# A nanobody against the tyrosine patch of a SnoaL-like protein

A tyrosine sits at the start of a helix in this bacterial SnoaL-like domain-containing protein, with a glutamate beside it and a phenylalanine nearby. This is the surface the nanobody binder faces. All structures here are computed, and every verdict on binding comes from evaluating a predicted interface, with nothing measured.

Target sequence: MESTNIIEQYLKALEVGSYEEMMKLFTSDAIIHSPLYGEVKASKFYEDLFADTSESKITLLNIFKGEDDFTGAGHFRYDWKMADGTPVSFECVDVFKFSEDNLINKLTIIYDTAGTRPAFEKMKS

Starting nanobody: EVQLVESGGGLVQTGDSLRLSCAASGSTSNIIAMAWFRQAPGKQRELVARVLLSGTTEYADFAKVRFTISRDTAKQTVYLQMSSLRPEDTAVYYCAVKKDGKLYWGQGTQVTVSS

Co-folded model of the target and the binder:
Amino acid sequence: MESTNIIEQYLKALEVGSYEEMMKLFTSDAIIHSPLYGEVKASKFYEDLFADTSESKITLLNIFKGEDDFTGAGHFRYDWKMADGTPVSFECVDVFKFSEDNLINKLTIIYDTAGTRPAFEKMKS
Amino acid sequence: EVQLVESGGGLVQTGDSLRLSCAASGSTSNIIAMAWFRQAPGKQRELVARVLLSGTTEYADFAKVRFTISRDTAKQTVYLQMSSLRPEDTAVYYCAVKKDGKLYWGQGTQVTVSS
Repeated sequence: MESTNIIEQYLKALEVGSYEEMMKLFTSDAIIHSPLYGEVKASKFYEDLFADTSESKITLLNIFKGEDDFTGAGHFRYDWKMADGTPVSFECVDVFKFSEDNLINKLTIIYDTAGTRPAFEKMKS
Repeated sequence: EVQLVESGGGLVQTGDSLRLSCAASGSTSNIIAMAWFRQAPGKQRELVARVLLSGTTEYADFAKVRFTISRDTAKQTVYLQMSSLRPEDTAVYYCAVKKDGKLYWGQGTQVTVSS
């Protein structure tokens, strides 16, 4: 299934931290809804995220299809080491909306920020 | 592989200015940030400033007023303009780039500020 393949490619690009490979997966006008970074264009979100990251480990748990062909979700564990070396870990669900060209047009990131927000705010201070 | 060459270091007097340059060459795709770090003897390496692909700049507190980072995208070169130098700025200054999730380092250039 092409949406499953796109979600897997997304998670691999996220783990590797490859900006070029990440941008190939998104439409030019794609928007990210992030608990820490807010609503922001994908190009800026991944620029900031990768600059703020020293290491990522992704453990895929499940992939879900929406009722239509344009929605999917990935459930994974994210072991995130921030740029200052601070490690945080969380389970995350990303909800994807796809364009007719099988690119990501919107990505909504859902996880409990109790651990990540204090660490993130300290790093940015 | 990406290669980084720093230049512009040297011995200067308190109050002087100095401009560091770092040129990136080789495999320069996926560079999302270019930065300057410094390491004084016996201390940990610390960020001085960085510039992102978008042009956004970020500075350490000690650098915010006296130092300016800039990037020439066409030349893949990052600069650090240092003003009002003090003896405590004495350190090896390292150029770094963030590429493909990794931080790559130059060999460093010595800056010595005499009183």

Numbering runs sequentially along each chain and follows no antibody scheme. On the target, a loop carrying Gly17 and Ser18 leads into Tyr19 and Glu20, while another helix presents Glu47, Phe50 and Ala51. Each candidate is compared with the baseline, meaning the best design up to that point.

## CDR1 beside the target's Glu20

The first candidate, N30L, ranks better than the starting design. The binder's Asn30 hydrogen-bonds to the side chain and backbone of the target's Glu20, whereas leucine simply rests against that residue. Exposed hydrogen bonds compete with water, so covering the glutamate's methylene groups may be worth more. Leu30 enters the baseline.

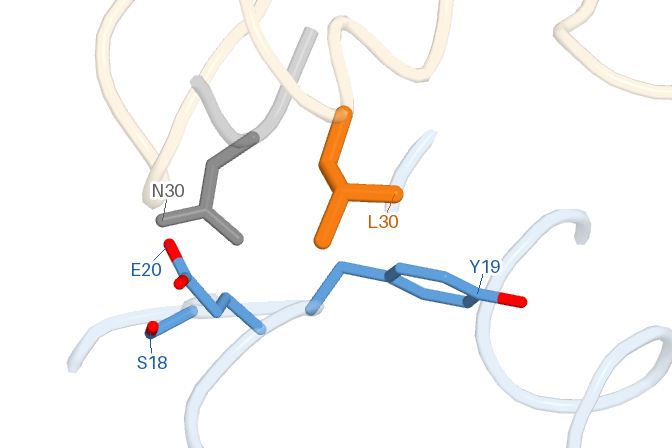
N30L beside the target's Ser18, Tyr19 and Glu20, with the old side chain in gray, the new one in orange and target residues in blue. These views use one predicted model apiece and draw its polar contacts as dashes; only those that persist from model to model count as bonds in the text.

## CDR2 along the Glu47 helix

L52M brings a large predicted loss. The binder's Leu52 lies against the target's Glu47 and Ala51, but with methionine the model cannot place the nanobody reliably. Both residues are hydrophobic, so leucine's branched shape and lower flexibility may be what counts.

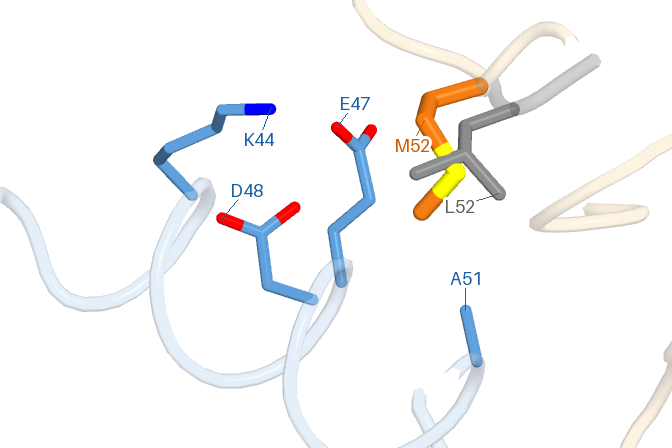
L52M near the target's Lys44, Glu47, Asp48 and Ala51.

S54N ranks far worse and leaves the binding mode uncertain. The binder's Ser54 hydrogen-bonds to the target's Lys44 and Glu47, reaching the latter through its backbone as well. Asparagine can form such bonds too, but its longer side chain probably fits poorly so close to the helix.

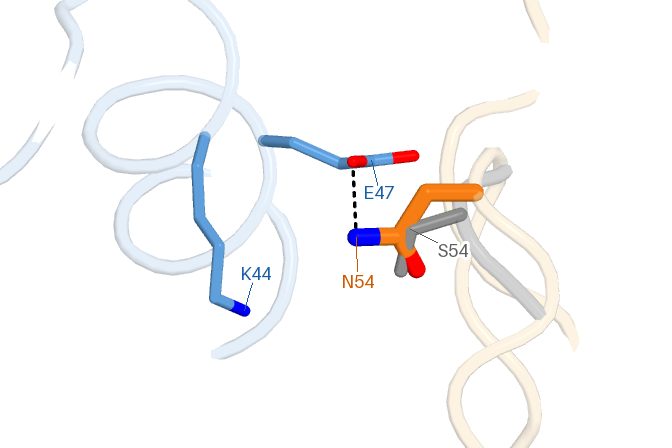
S54N with the target's Lys44 and Glu47.

Predicted affinity is much lower for L53Y/G101D, which has no dependable pose. In the baseline, the binder's Leu53 touches the target's Tyr19, and Gly101 in CDR3 makes a backbone-to-backbone hydrogen bond with the target's Gly17. A bulky ring could crowd the first site, and an added side chain could disturb the second. The two effects cannot be separated.

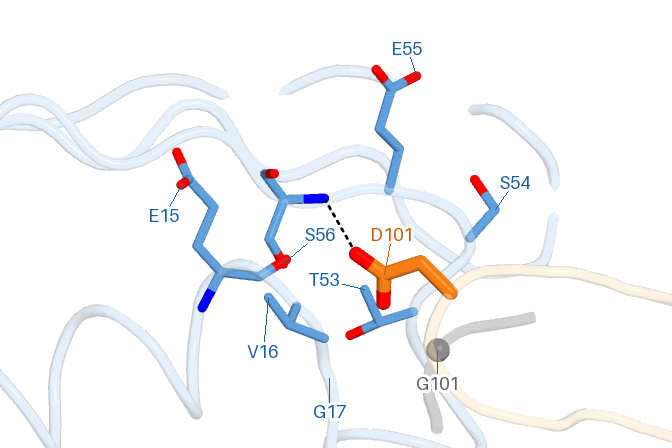
The G101D mutation near the target's Glu15 to Gly17 and Thr53 to Ser56.

On its own, L53V is predicted to diminish binding sharply. Valine is shorter than leucine and might no longer reach the target's Tyr19 in this setting, although the modelled complex is too uncertain to show it. The baseline keeps Leu53.

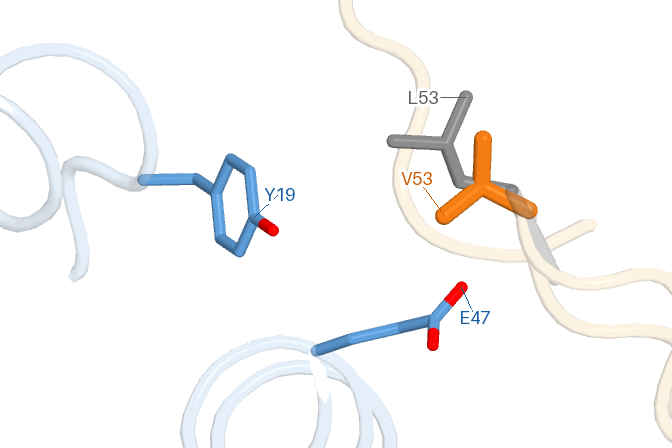
L53V beside the target's Tyr19 and Glu47.

## The hydrophobic patch around Tyr19

The candidate I32W/S54N ranks far worse, and no convincing arrangement emerges. The binder's Ile32 normally nestles against the target's Tyr19 and Phe50, where tryptophan could be too large. However, S54N is already damaging alone, so this says little about the tryptophan.

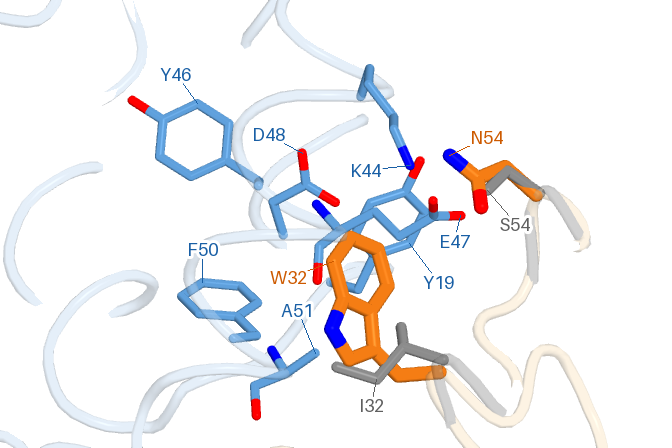
I32W/S54N laid onto the baseline's pose, among target residues including Tyr19, Lys44, Glu47 and Phe50.

With L30R, predicted affinity is far lower. Arginine looks like a natural partner for the target's Glu20, yet exchanging the binder's leucine for it leaves the complex without a trustworthy pose. A nonpolar contact seems more useful here than an opposite charge.

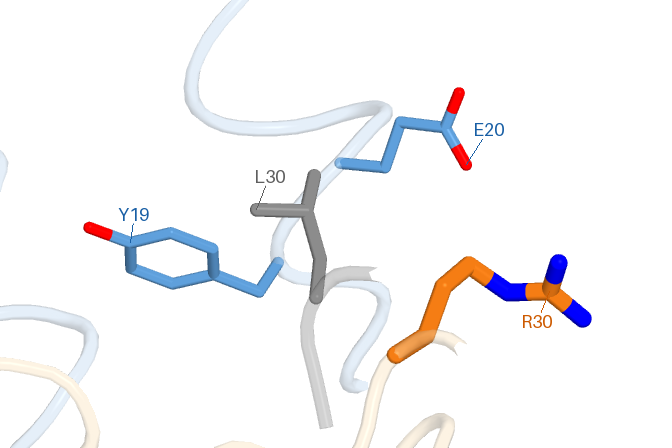
L30R near the target's Tyr19 and Glu20.

I32L/L53V gives a predicted gain and becomes the baseline. The binder's Leu32 keeps isoleucine's contacts with the target's Tyr19 and Phe50 and adds Glu47. Val53 still touches Tyr19, and now also leans on Glu47 and hydrogen-bonds to it through the backbone. Elsewhere, the binder's Ser29 gains a hydrogen bond and Lys99 a salt bridge, both to the target's Glu20. The binder's Arg50 gives up its hydrogen bond and packing with the target's Ala51, along with its salt bridge to Asp52.

Since L53V alone is a large predicted loss, valine's value evidently depends on its neighbor. The two side chains may share the space around Tyr19 more comfortably, but I32L is never tried alone, so neither can take the credit.

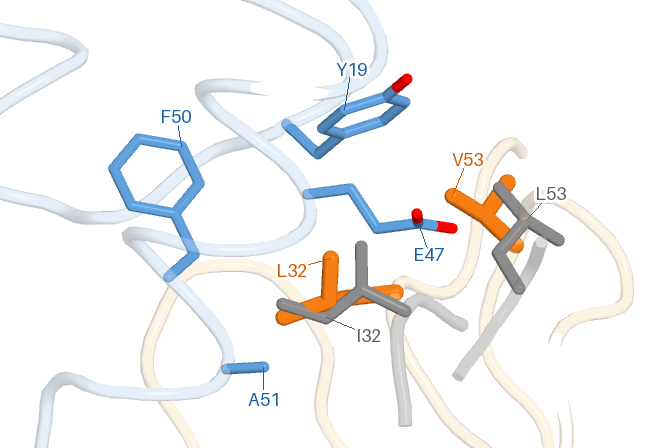
I32L/L53V against the target's Tyr19, Glu47, Phe50 and Ala51.

For L30R/R50Y, the predicted loss is large, and the nanobody's position is again unresolved. Arginine removes the leucine contact with the target's Glu20, while tyrosine replaces the binder's Arg50, which by now only grazes the target's Ala51. The earlier L30R result could account for the loss, leaving the effect of R50Y unknown.

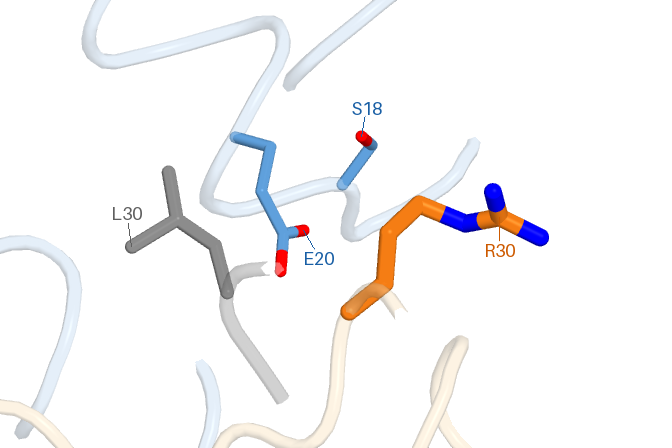
The L30R mutation of this pair, with the target's Ser18 and Glu20.

## The surface around Ala51

A33I is predicted to boost binding greatly. The binder's Ala33 has no consistent contact with the target, whereas isoleucine reaches the target's Ala51. An alanine leaves room above a helix surface, and a larger hydrophobic side chain plausibly fills it. In CDR3, the binder's Asp100 also settles against the target's Ser18, though this brings it near the similarly charged Glu20. Ile33 is carried forward.

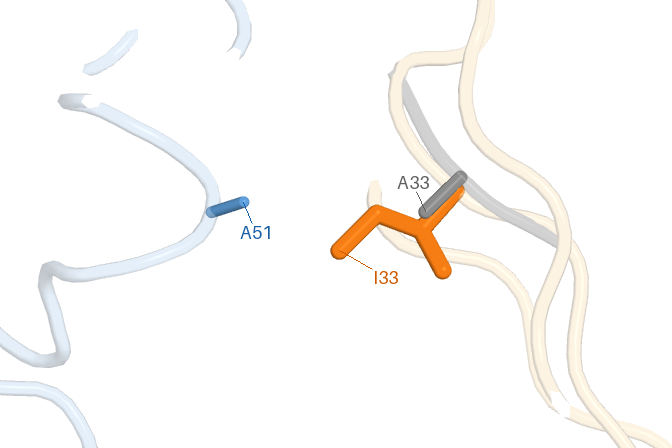
A33I facing the target's Ala51.

L52A ranks much worse. Like the leucine it replaces, the binder's alanine touches the target's Glu47, and Asp100 even moves away from Glu20, so the contacts alone do not explain the drop. A methyl group presumably buries too little surface. Taken with the methionine result, this suggests that both size and shape matter at position 52.

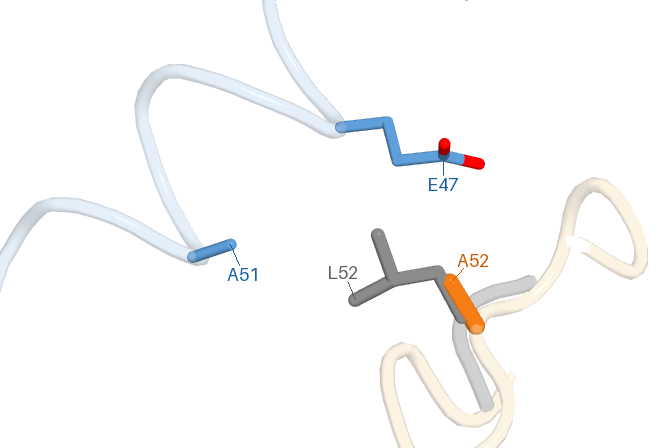
L52A with the target's Glu47 and Ala51.

Predicted affinity is lower with I33V. Valine still meets the target's Ala51, and the binder's Arg50 recovers its hydrogen bond to that residue's backbone and its salt bridge with the target's Asp52. These apparently do not make up for the missing carbon. Isoleucine's advantage over both alanine and valine fits the idea of a space that needs filling.

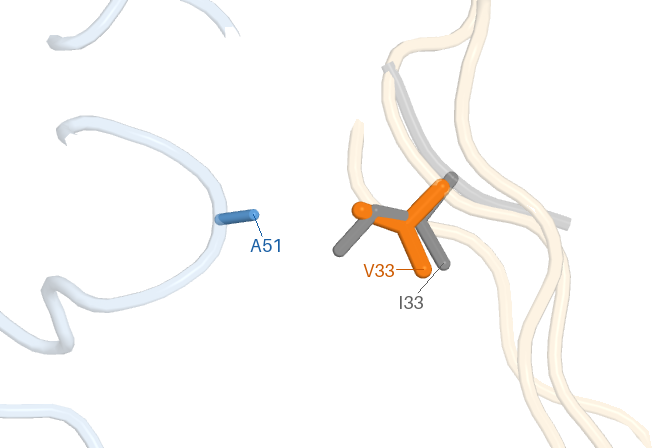
I33V beside the target's Ala51.

## Around the Tyr19 ring

The reversion V53L produces a large predicted loss. The binder's Val53 contacts the target's Tyr19 and Glu47, while leucine retains only Tyr19. The binder's Arg50 and Leu52 regain contacts with the target's Ala51, which hints at a small shift in how CDR2 sits. With Leu32 and Ile33 present, valine is the favored residue, the reverse of the preference seen with Ile32 and Ala33.

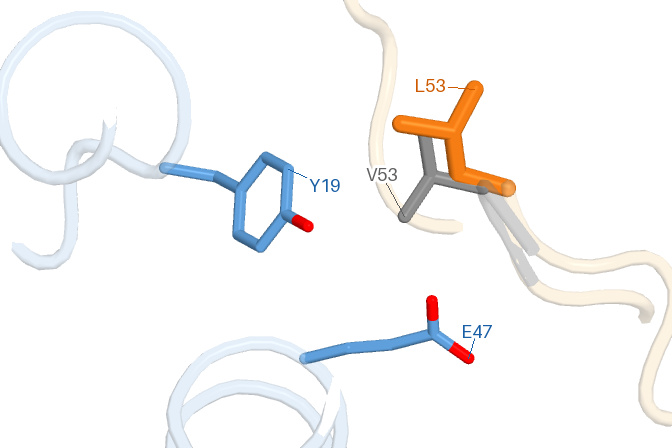
V53L with the target's Tyr19 and Glu47.

L30K is predicted to diminish binding severely. In the current baseline, the binder's Leu30 covers the target's Tyr19 as well as Glu20. Lysine keeps only the Glu20 contact and forms no salt bridge, while the binder's Asp100 drifts from that glutamate. As with arginine, a long charged side chain seems a poor substitute for compact hydrophobic cover.

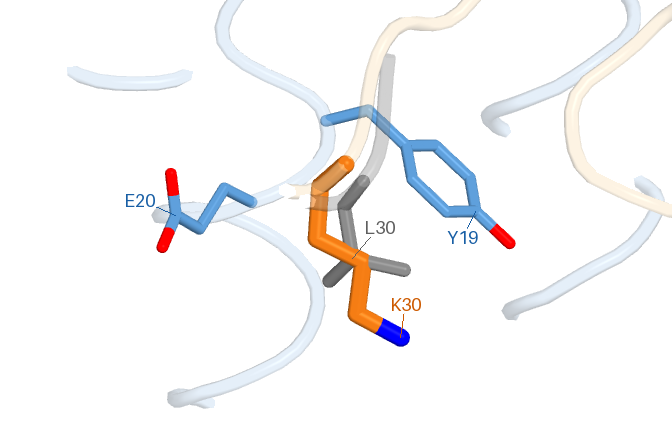
L30K next to the target's Tyr19 and Glu20.

L32N ranks far below the baseline, with no reliable placement of the nanobody. The binder's Leu32 sits among the target's Tyr19, Glu47 and Phe50. Asparagine is similar in shape, so the likely problem is polarity: burying an amide against aromatic rings strips it of water without offering good hydrogen-bond partners.

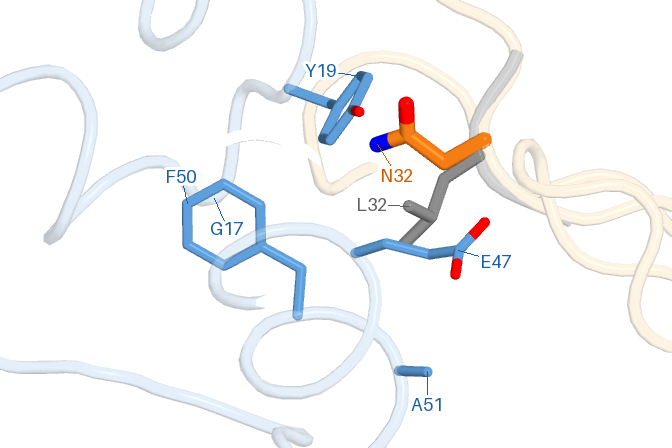
L32N laid onto the baseline's pose, with the target's Gly17, Tyr19, Glu47, Phe50 and Ala51.

## CDR3 and the loops at Ser18 and Thr53

D100N leads to a steep predicted loss. The binder's Asp100 rests against the target's Ser18 and hydrogen-bonds to it. Asparagine does both and also removes the like-charge pairing with the target's Glu20, so the contacts do not account for the result. The carboxylate may accept a stronger hydrogen bond or help hold CDR3 in shape.

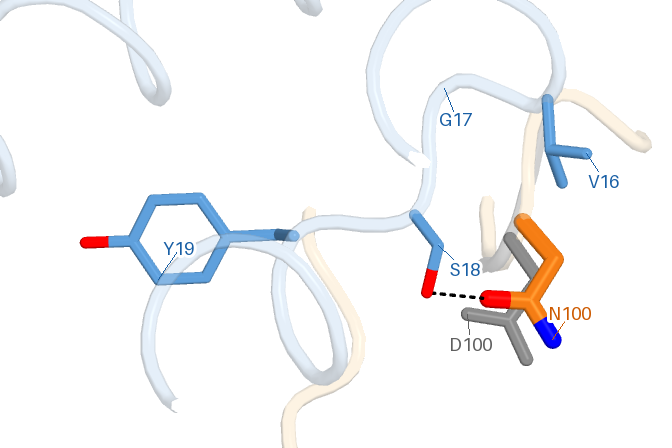
D100N along the target's Val16, Gly17, Ser18 and Tyr19.

For K98L, predicted affinity is much lower. The binder's Lys98 donates hydrogen bonds to the backbone of the target's Phe50 and Thr53, where a helix gives way to a loop. Leucine cannot make them and only brushes Phe50. Backbone carbonyls near the end of a helix often welcome a positive amine, which is probably why a hydrophobic replacement does not suit this spot.

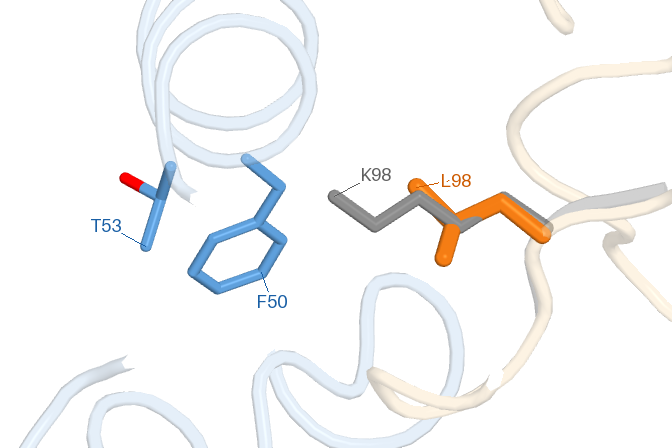
K98L with the target's Phe50 and Thr53.

D100E also ranks far worse. Glutamate preserves aspartate's charge, its contacts with the target's Ser18 and its closeness to Glu20. The binder's Lys99, however, loses its salt bridge with Glu20, while Arg50 regains a hydrogen bond to the target's Ala51 backbone. The extra methylene may disturb the loop. Together with D100N, this suggests that the position needs both aspartate's charge and its short reach.

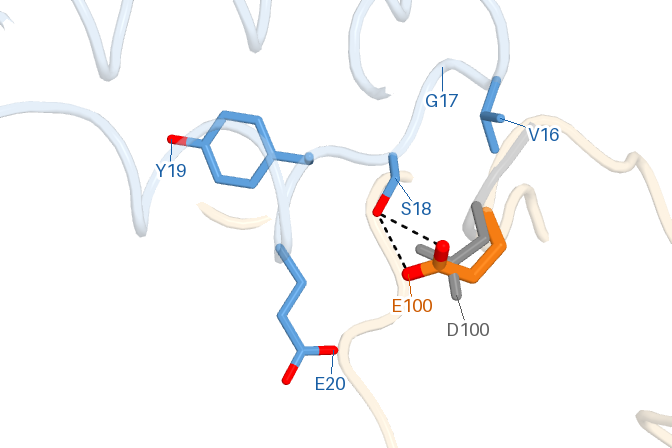
D100E beside the target's Val16 through Glu20.

## What this target wants from a binder

The best design overall carries N30L/I32L/A33I/L53V. It ranks far better than the starting nanobody, although its predicted interface is only moderately confident.

Final nanobody: EVQLVESGGGLVQTGDSLRLSCAASGSTSLILIMAWFRQAPGKQRELVARVLVSGTTEYADFAKVRFTISRDTAKQTVYLQMSSLRPEDTAVYYCAVKKDGKLYWGQGTQVTVSS

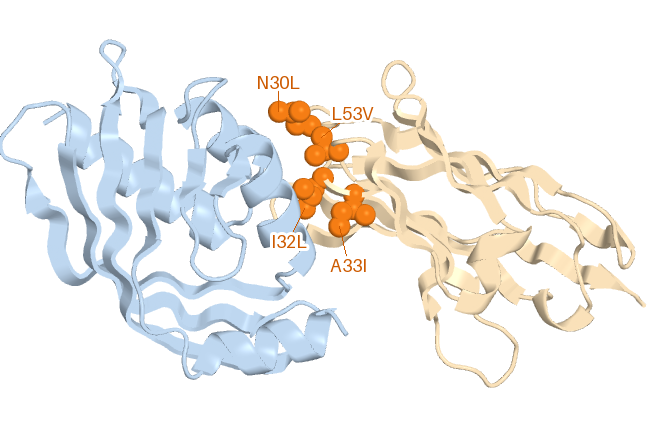
The whole final complex, with the target in pale blue, the binder in pale orange and side chains that differ from the start as orange spheres.

The predictions favor a closely fitted aliphatic center. The binder's Leu30 covers the target's Tyr19 and Glu20, Leu32 sits among Tyr19, Glu47 and Phe50, and Ile33 reaches Ala51. In CDR2, Leu52 lies against the target's Glu47, and Val53 spans Tyr19 and Glu47. Positions 32 and 53 are best chosen together, since valine is favored only in designs that carry Leu32.

Around this center, the models favor specific polar groups on the binder: a small hydroxyl at 54 for the target's Glu47, a lysine at 98 for the backbone of Phe50 and Thr53, and an aspartate at 100 for Ser18. The binder's Ser29 and Lys99 engage the target's Glu20, and Gly101 pairs with Gly17, although none of these is mutated alone.

The predictions argue against a positive charge at binder position 30, a polar residue at 32, smaller side chains at 33 or 52, and leucine at 98. Even conservative changes at 52, 54 and 100 bring large predicted losses. Restoring the polar contacts of the binder's Arg50 never accompanies a predicted gain, so a snug fit over the target's Tyr19, Glu47 and Ala51 appears to matter more than additional hydrogen bonds.